The target is a DUF1289 domain-containing protein from Comamonadaceae.

Target sequence: MNAVRGEGAAVPDAPASIRDDADFDPMAARAVAARAVEVGDSESVPSPCTSVCRIHEGSGLCRGCFRTLAEIAQWSRMDDPGKRRVWACIARRIEEATAP

Starting minibinder sequence: NFFNFFFFNEEFAEAGRAYMSQAMYIMPKLKADPHSESKKKVKNFLKEGKKAFTEIREDILKSGDKLKLLKIDIQLREFDKMAKKILDFLEKN

Modelled complex:
């Protein structure tokens, strides 16, 4: 079965997992996930920014905070429920990236 | 340096910093693979970064916070300088 490059291209919209990124650090990711739990109890919603600000191409996620560029761009203009939804997304992304 | 200054103003400048960081991250790859699509991505990141700084500046103006206004204006000026350097590089190629 000779696969043409089209079959490889047939998957370009499925982002590769950030877990396969050479710079992925599971311990740092778990620290961000631990913050997500604490945010659930806080009265104010802190920014998840870790000052890394580099997006992993395959997943579209920031290597430091696991947000997309769109989420980062809208952060300062989100209300608290919106910010908490982003934190929930971060936690789910990290759980997926660090699952056995 | 440019990145250290942005770290100082993390939350209200996060979007503009992230877009500039993405543009700068792609620039070395253009030397290795000068695809026109990569140039388009860089130009779009610079456009989105400028928009992000402009929008947050408007919010800061409404707040009346003169210190934040000074800080965002400095960062916008540095963004514009770097964006011009990047756009000039792209014109050469």
């Amino acid at each position: 079965m000779n696969a043409v490059r089209g079959e490889g291209a047939a998957v370009p919209d499925a982002p590769a997992s950030i877990r396969d990124d050479a710079d992925f650090d599971p311990m740092a990711a778990r620290a961000v996930a631990a913050r997500a739990v604490e945010v659930g109890d806080s009265e104010s919603v802190p920014s998840p920014c870790t000052s890394v600000c580099r997006i992993h191409e395959g997943s579209g996620l920031c290597r430091g905070c696991f947000r997309t560029l769109a989420e980062i761009a809208q952060w300062s203009r989100m209300d608290d429920p919106g910010k908490r939804r982003v934190w929930a997304c971060i936690a789910r992304r990290i759980e997926e990236a660090t699952a056995p | 340096n440019f990145f250290n200054f942005f770290f100082f103003n993390e939350e209200f400048a996060e979007a503009g910093r992230a877009y500039m960081s993405q543009a700068m991250y792609i620039m070395p790859k253009l030397k290795a693979d000068p695809h026109s699509e990569s140039k388009k991505k860089v130009k779009n990141f610079l456009k989105e970064g400028k928009k992000a700084f402009t929008e947050i500046r408007e919010d800061i103006l409404k707040s009346g916070d003169k210190l934040k206004l000074l800080k965002i204006d400095i960062q916008l000026r540095e963004f514009d300088k770097m964006a011009k350097k990047i756009l000039d590089f792209l014109e050469k190629n």

Every structure and binding outcome described here is computed rather than measured.

The first mutant carries Glu10Asp and Ala18Phe in the binder, and it scores about level with the start. Position 10 makes no lasting contact with either side chain. Ala18, on the first helix, touches the target's Ile72, while phenylalanine also reaches Cys53, Cys62 and Leu69. The binder's Lys29 loses its salt bridge to the target's Glu57, which may offset the added burial. The start remains the running best.

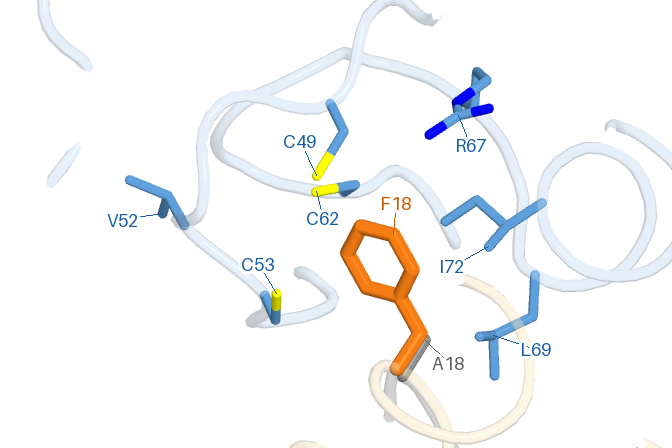
Ala18Phe beside the target's Cys53, Cys62, Leu69 and Ile72, with the old side chain gray, the new one orange and target residues blue. Only one of the repeated predictions is pictured each time, with dashes for its possible hydrogen bonds; only those that persist from model to model count as bonds in the text.

Combining Glu14Leu, Ala18Arg and Ser21Leu is computed to be strongly unfavorable, and the binder cannot be placed reliably. Its Glu14 normally hydrogen-bonds to the target's Ser47 and pairs with Arg67, and leucine can do neither. Arginine also brings charge to the nonpolar patch at Ile72, and leucine adds bulk where Ser21 meets the target's Cys53.

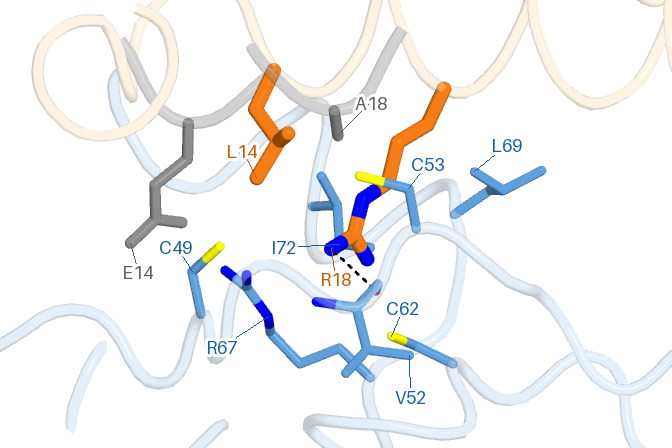
Glu14Leu and Ala18Arg with the target's Cys49, Cys53, Arg67 and Ile72.

Glu14Asp, Gln22Lys and Lys84Glu together are far inferior by the score, leaving the binding mode uncertain. Aspartate keeps the charge but may be too short to reach the target's Ser47 and Arg67. Lysine lacks the amide with which the binder's Gln22 hydrogen-bonds to the backbone of the target's Ile55. The binder's Lys84 has no regular partner.

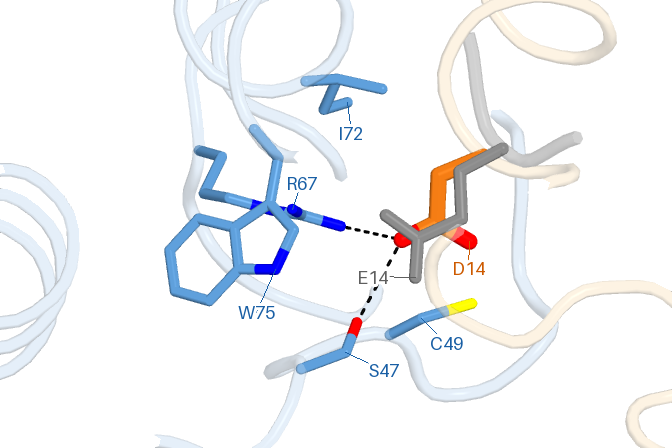
Glu14Asp near the target's Ser47, Cys49 and Arg67.

The mutant with Ala15Leu and Gln22Ile is also computed to be very unfavorable, with no dependable placement. The binder's Ala15 sits against the target's Ala73, where leucine may not fit, and isoleucine at 22 cannot make the side-chain hydrogen bond to the target's Ile55.

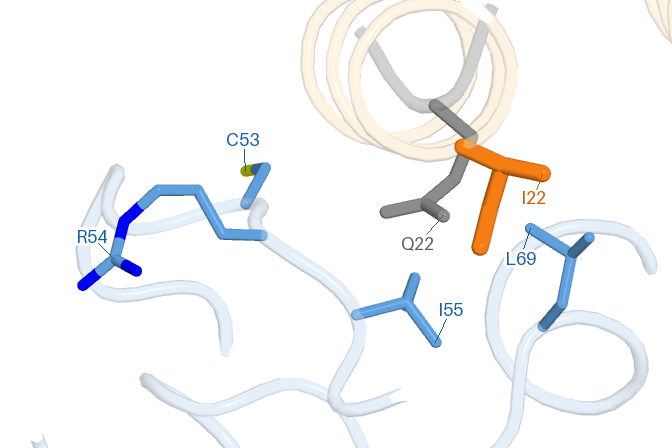
Gln22Ile with the target's Cys53, Arg54, Ile55 and Leu69.

With Phe7Ile, Glu10Arg and Glu55Asp, the design is inferior by the score and its docking is unresolved. Of the three original residues, only Glu55 on the binder's second helix holds a contact, a salt bridge to the target's Arg77. Shortening it could weaken that pairing, though the two loop substitutions may also contribute.

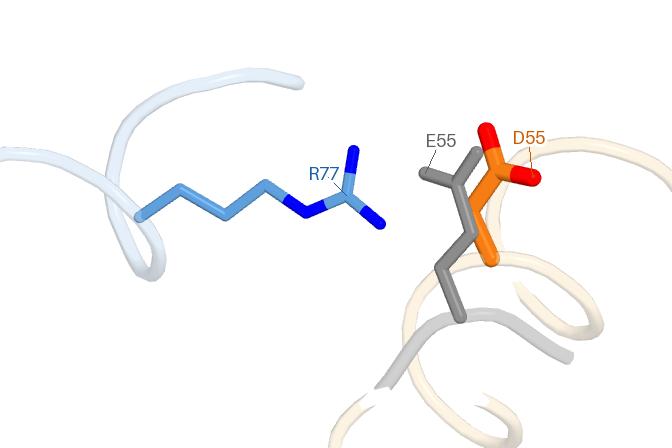
Glu55Asp beside the target's Arg77.

Phe3Asp with Glu55Val is computed to be favorable and becomes the running best. Valine trades the salt bridge for simple packing against the target's Arg77, so that bridge is evidently dispensable here. The binder's loop position 3 stays clear of the target, and the contacts do not explain the gain.

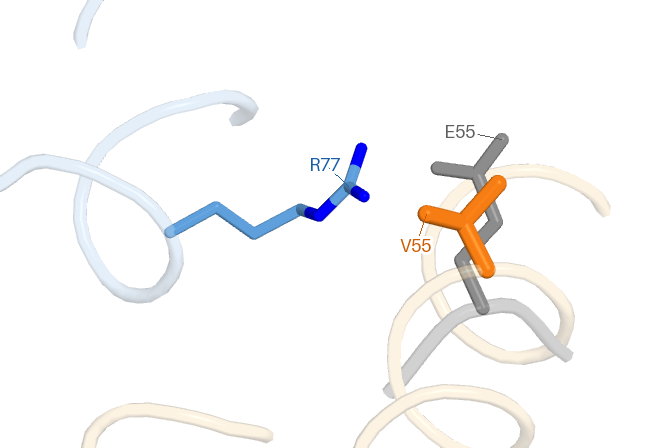
Glu55Val beside the target's Arg77.

The next mutant adds Phe53Leu and, through Val55Glu, restores the glutamate. It is superior by the score and takes over as the running best. The salt bridge to the target's Arg77 returns, while position 53 on the binder's second helix has no steady contact before or after. Either the charge pair or an effect within the binder could be responsible.

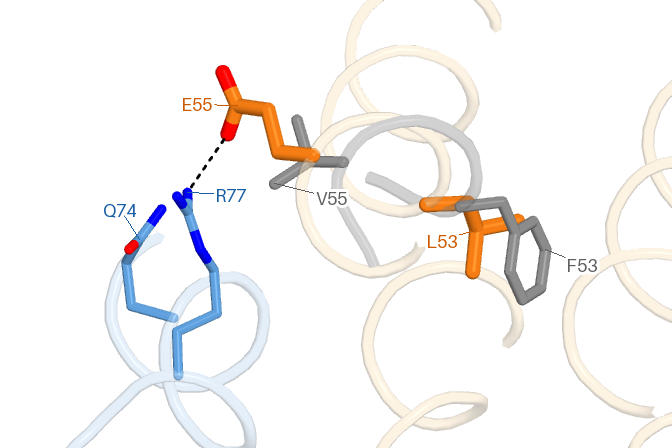
Val55Glu and Phe53Leu with the target's Gln74 and Arg77.

Tyr25Arg, Glu37Leu and Leu46Ala together are computed to be favorable, and all three are carried forward. Like tyrosine, the binder's Arg25 lies against the target's Arg54, although it brings positive charge close to both Arg54 and Arg63. Leu37 just grazes the target's Glu57, and position 46 stays out of contact. Meanwhile the binder's Ser21 gains a hydrogen bond to the backbone of the target's Cys53, and Lys29 pairs with Glu57. These gains may outweigh the repulsion and a few lost packing contacts, but no single substitution can be credited.

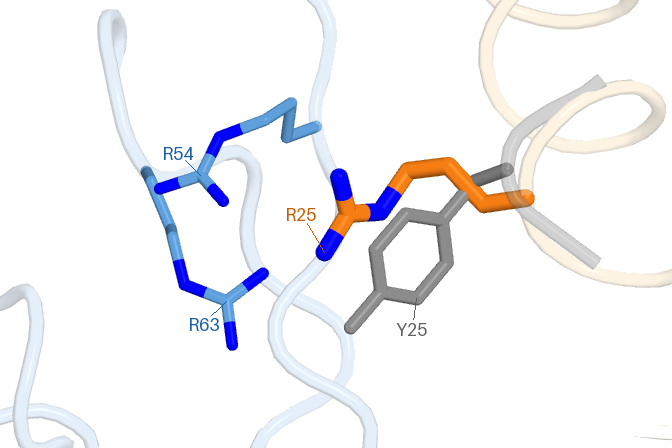
Tyr25Arg beside the target's Arg54 and Arg63.

Against this running best, Glu14Lys with Gln22Trp is far inferior by the score. Lysine touches the target's Cys49 and Cys53 but gives up the bonds to Ser47 and Arg67, while tryptophan, like glutamine, rests on Ile55. The binder shifts, and its Glu11 leaves the target's Trp75 and Lys83 to take over Ser47 and Arg67, which suggests that this spot favors a carboxylate.

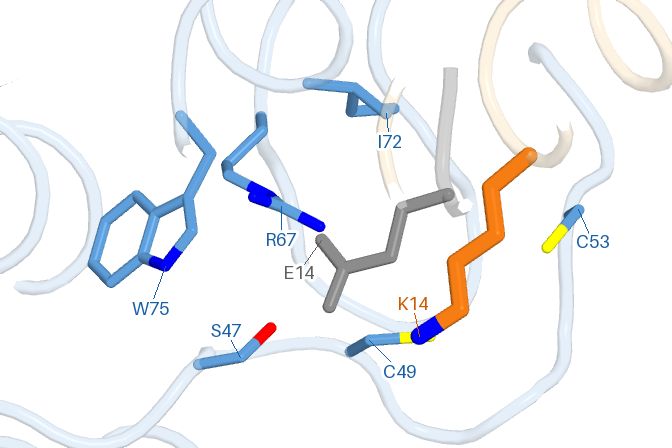
Glu14Lys with the target's Ser47, Cys49, Cys53 and Arg67.

Pairing Arg25Asp with Glu55Tyr is computed to be highly unfavorable, and no trustworthy complex emerges. Aspartate might seem a natural partner for the target's Arg54 and Arg63, but it may be too short to preserve the packing against Arg54. Tyrosine also removes the salt bridge to the target's Arg77.

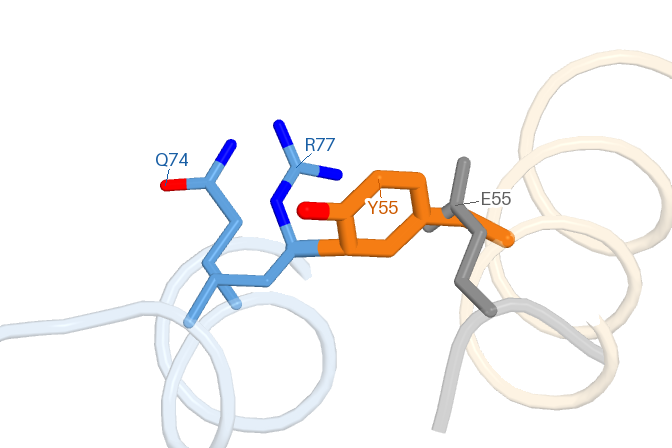
Glu55Tyr with the target's Gln74 and Arg77.

A mutant bearing Ala18Leu, Tyr19Ile and Leu37Val is much inferior by the score, its position on the target undefined. The binder's Ala18 and Tyr19 normally meet the target's Ile72 and Leu69, whereas Leu37 is peripheral. Since phenylalanine is tolerated at 18, size alone is an unlikely cause, and losing the ring at 19 may matter more.

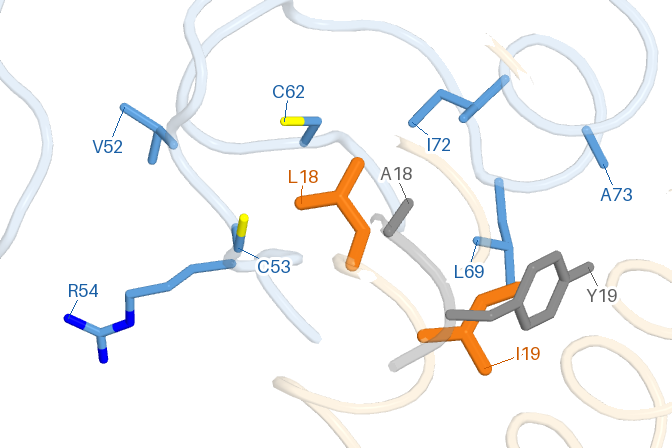
Ala18Leu and Tyr19Ile with the target's Cys53, Leu69, Ile72 and Ala73.

Ala23Met plus Pro28Lys is computed to be strongly unfavorable, again without a reliable placement. Neither original residue keeps contact with the target, so the contacts offer no explanation. Both lie in the binder's first helix, whose shape or internal packing may change.

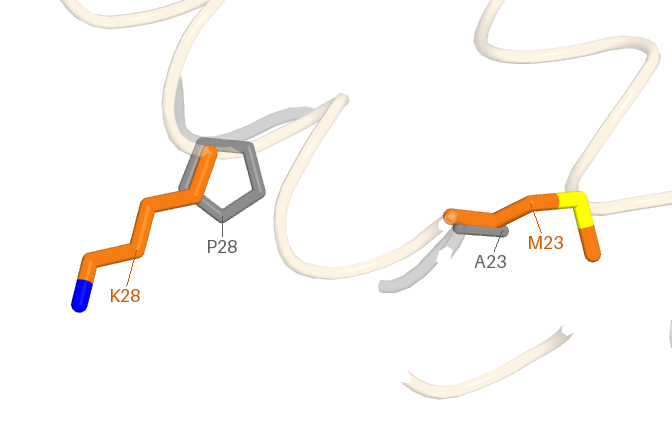
Ala23Met and Pro28Lys laid onto the earlier design's pose, with no target residue close enough to draw.

Ala18Val with Asp59Ser is inferior by the score. Valine extends the contact from the target's Ile72 to Cys53, Ile55 and Leu69. On the binder's second helix, however, serine merely touches the target's Arg77, where Asp59 forms a salt bridge. That loss may be the cost, and once more a wider contact at 18 comes with no net gain.

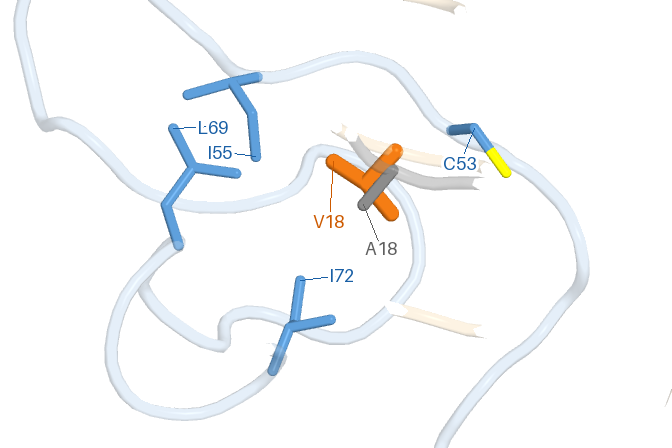
Ala18Val among the target's Cys53, Ile55, Leu69 and Ile72.

Introducing Glu14Arg, Tyr19Arg and Glu55Arg is computed to be very unfavorable, and the binding mode becomes unclear. Two salt bridges would turn into like-charge encounters with the target's Arg67 and Arg77, and a third positive charge replaces the ring against its Leu69.

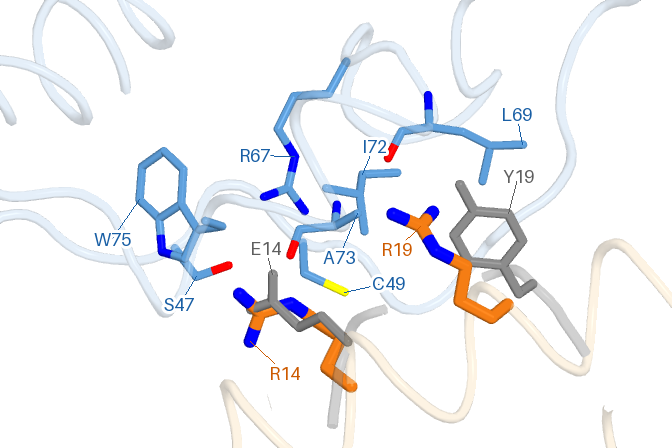
Glu14Arg and Tyr19Arg laid onto the earlier design's pose, near the target's Ser47, Arg67 and Leu69.

The Gln22Phe and Asp59Val mutant is far inferior by the score and finds no convincing orientation. A rigid ring may suit the target's Ile55 less well than a flexible glutamine, and valine cannot keep the salt bridge to its Arg77.

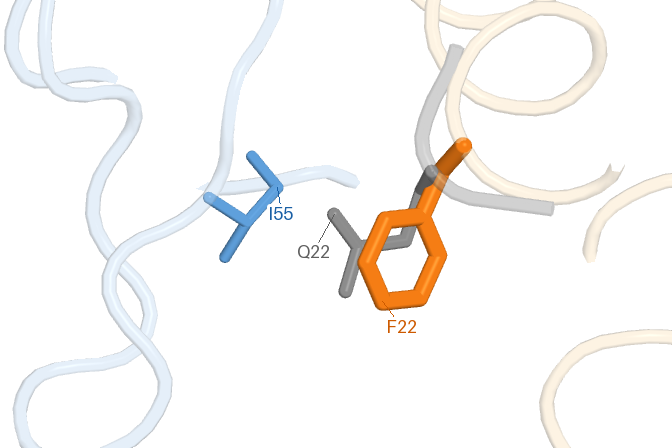
Gln22Phe laid onto the earlier design's pose, beside the target's Ile55.

Phe12Asn together with Phe45Tyr is computed to be unfavorable. Either residue at binder position 12 only brushes the target's Ser76, and either ring at 45 lies against its Leu69. The binder's Glu11 loses its packing with Ser47 and picks up Ser76. These small changes explain little, though a hydroxyl beside leucine may carry a cost.

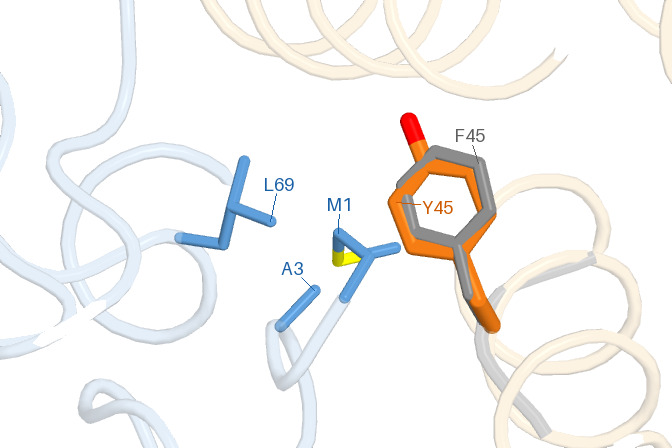
Phe45Tyr with the old binder laid onto the new pose, near the target's Met1, Ala3 and Leu69.

Ala15Ile with Gln22Ile proves much inferior by the score, and the complex is poorly defined. As with leucine earlier, bulk at 15 may crowd the target's Ala73. Both mutants also replace the glutamine beside the target's Ile55 with isoleucine, so the effects cannot be separated.

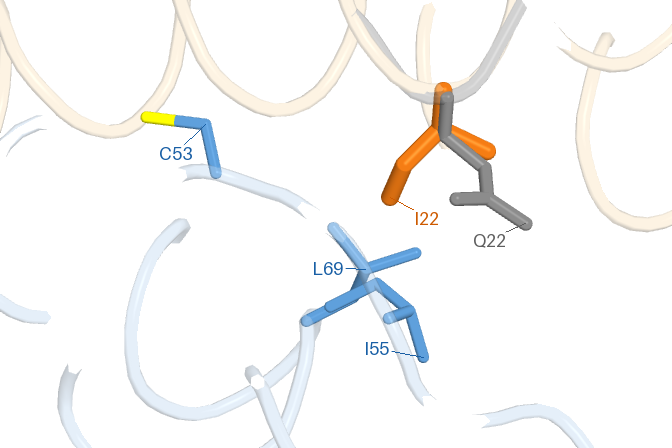
Gln22Ile laid onto the earlier design's pose, with the target's Cys53, Ile55 and Leu69.

Tyr19Val and Glu55Met are jointly computed to be highly unfavorable, with no secure placement. Valine may fall short of the target's Leu69, and methionine cannot form a salt bridge with its Arg77. Because an earlier mutant does well without that bridge, the lost tyrosine is the likelier cause.

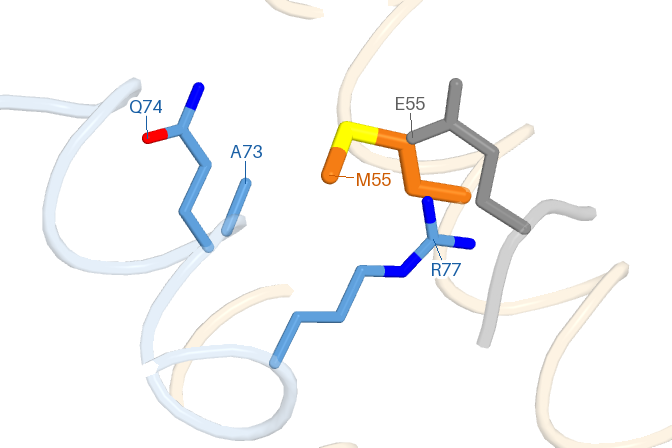
Glu55Met with the target's Ala73, Gln74 and Arg77.

The mutant carrying Glu11Trp and Arg17Lys is far inferior by the score. The binder's Glu11 lies against the target's Ser47 and Trp75, hydrogen-bonds to Trp75 and pairs with Lys83, whereas tryptophan touches only Ser76. Lysine at 17 rests on the target's Cys53, which arginine only skims. Losing the glutamate's polar network probably dominates.

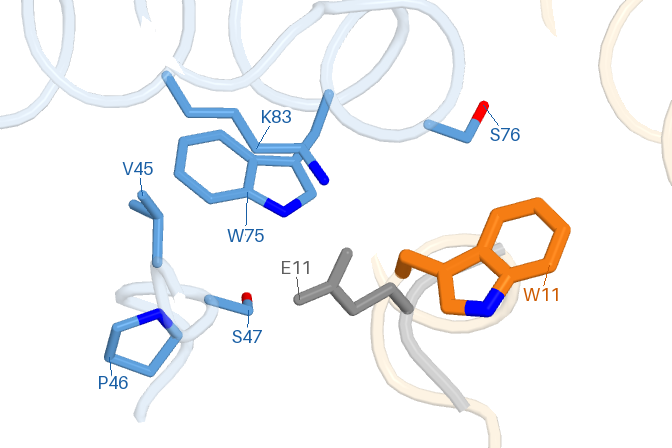
Glu11Trp with the target's Ser47, Trp75, Ser76 and Lys83.

The best design overall carries Phe3Asp, Tyr25Arg, Glu37Leu, Leu46Ala and Phe53Leu. It is far superior to the start by the score, and its interface is predicted with confidence.

Final sequence: NFDNFFFFNEEFAEAGRAYMSQAMRIMPKLKADPHSLSKKKVKNFAKEGKKALTEIREDILKSGDKLKLLKIDIQLREFDKMAKKILDFLEKN

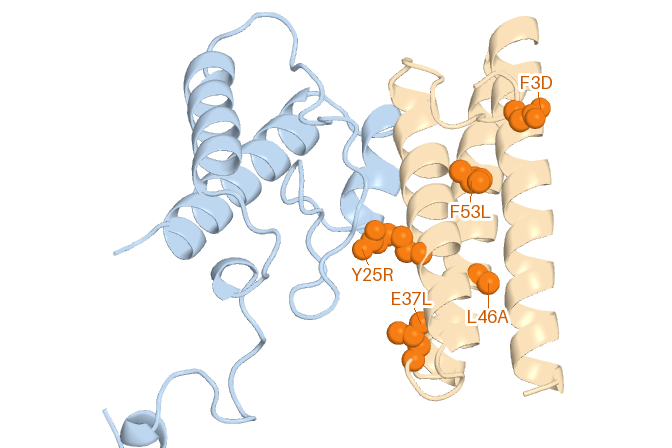
The final complex, with the target pale blue, the binder pale orange and side chains that differ from the start as orange spheres.

The predictions favor a binder that meets this target's basic residues with acids: Glu11 for Lys83 and Trp75, Glu14 for Arg67 and Ser47, and Glu55 and Asp59 for Arg77, although valine can serve at 55. Between them, the binder's small Ala15 and Ala18 face the target's Ala73 and Ile72, and the rings of Tyr19 and Phe45 cover its Leu69. Further along, the binder's Ser21 and Gln22 meet the target's Cys53 and Ile55, a long side chain at 25 lies against Arg54, and Lys29 pairs with Glu57.

The models disfavor replacing the binder's Glu11, Glu14, Tyr19, Gln22 or Asp59, enlarging Ala15, or changing Ala23 and Pro28 together, and extra bulk at 18 brings no predicted benefit. Because these substitutions all come in combinations, each preference is an inference. The predicted gains come from mutants that keep the central contacts intact and alter the rim and positions away from the target.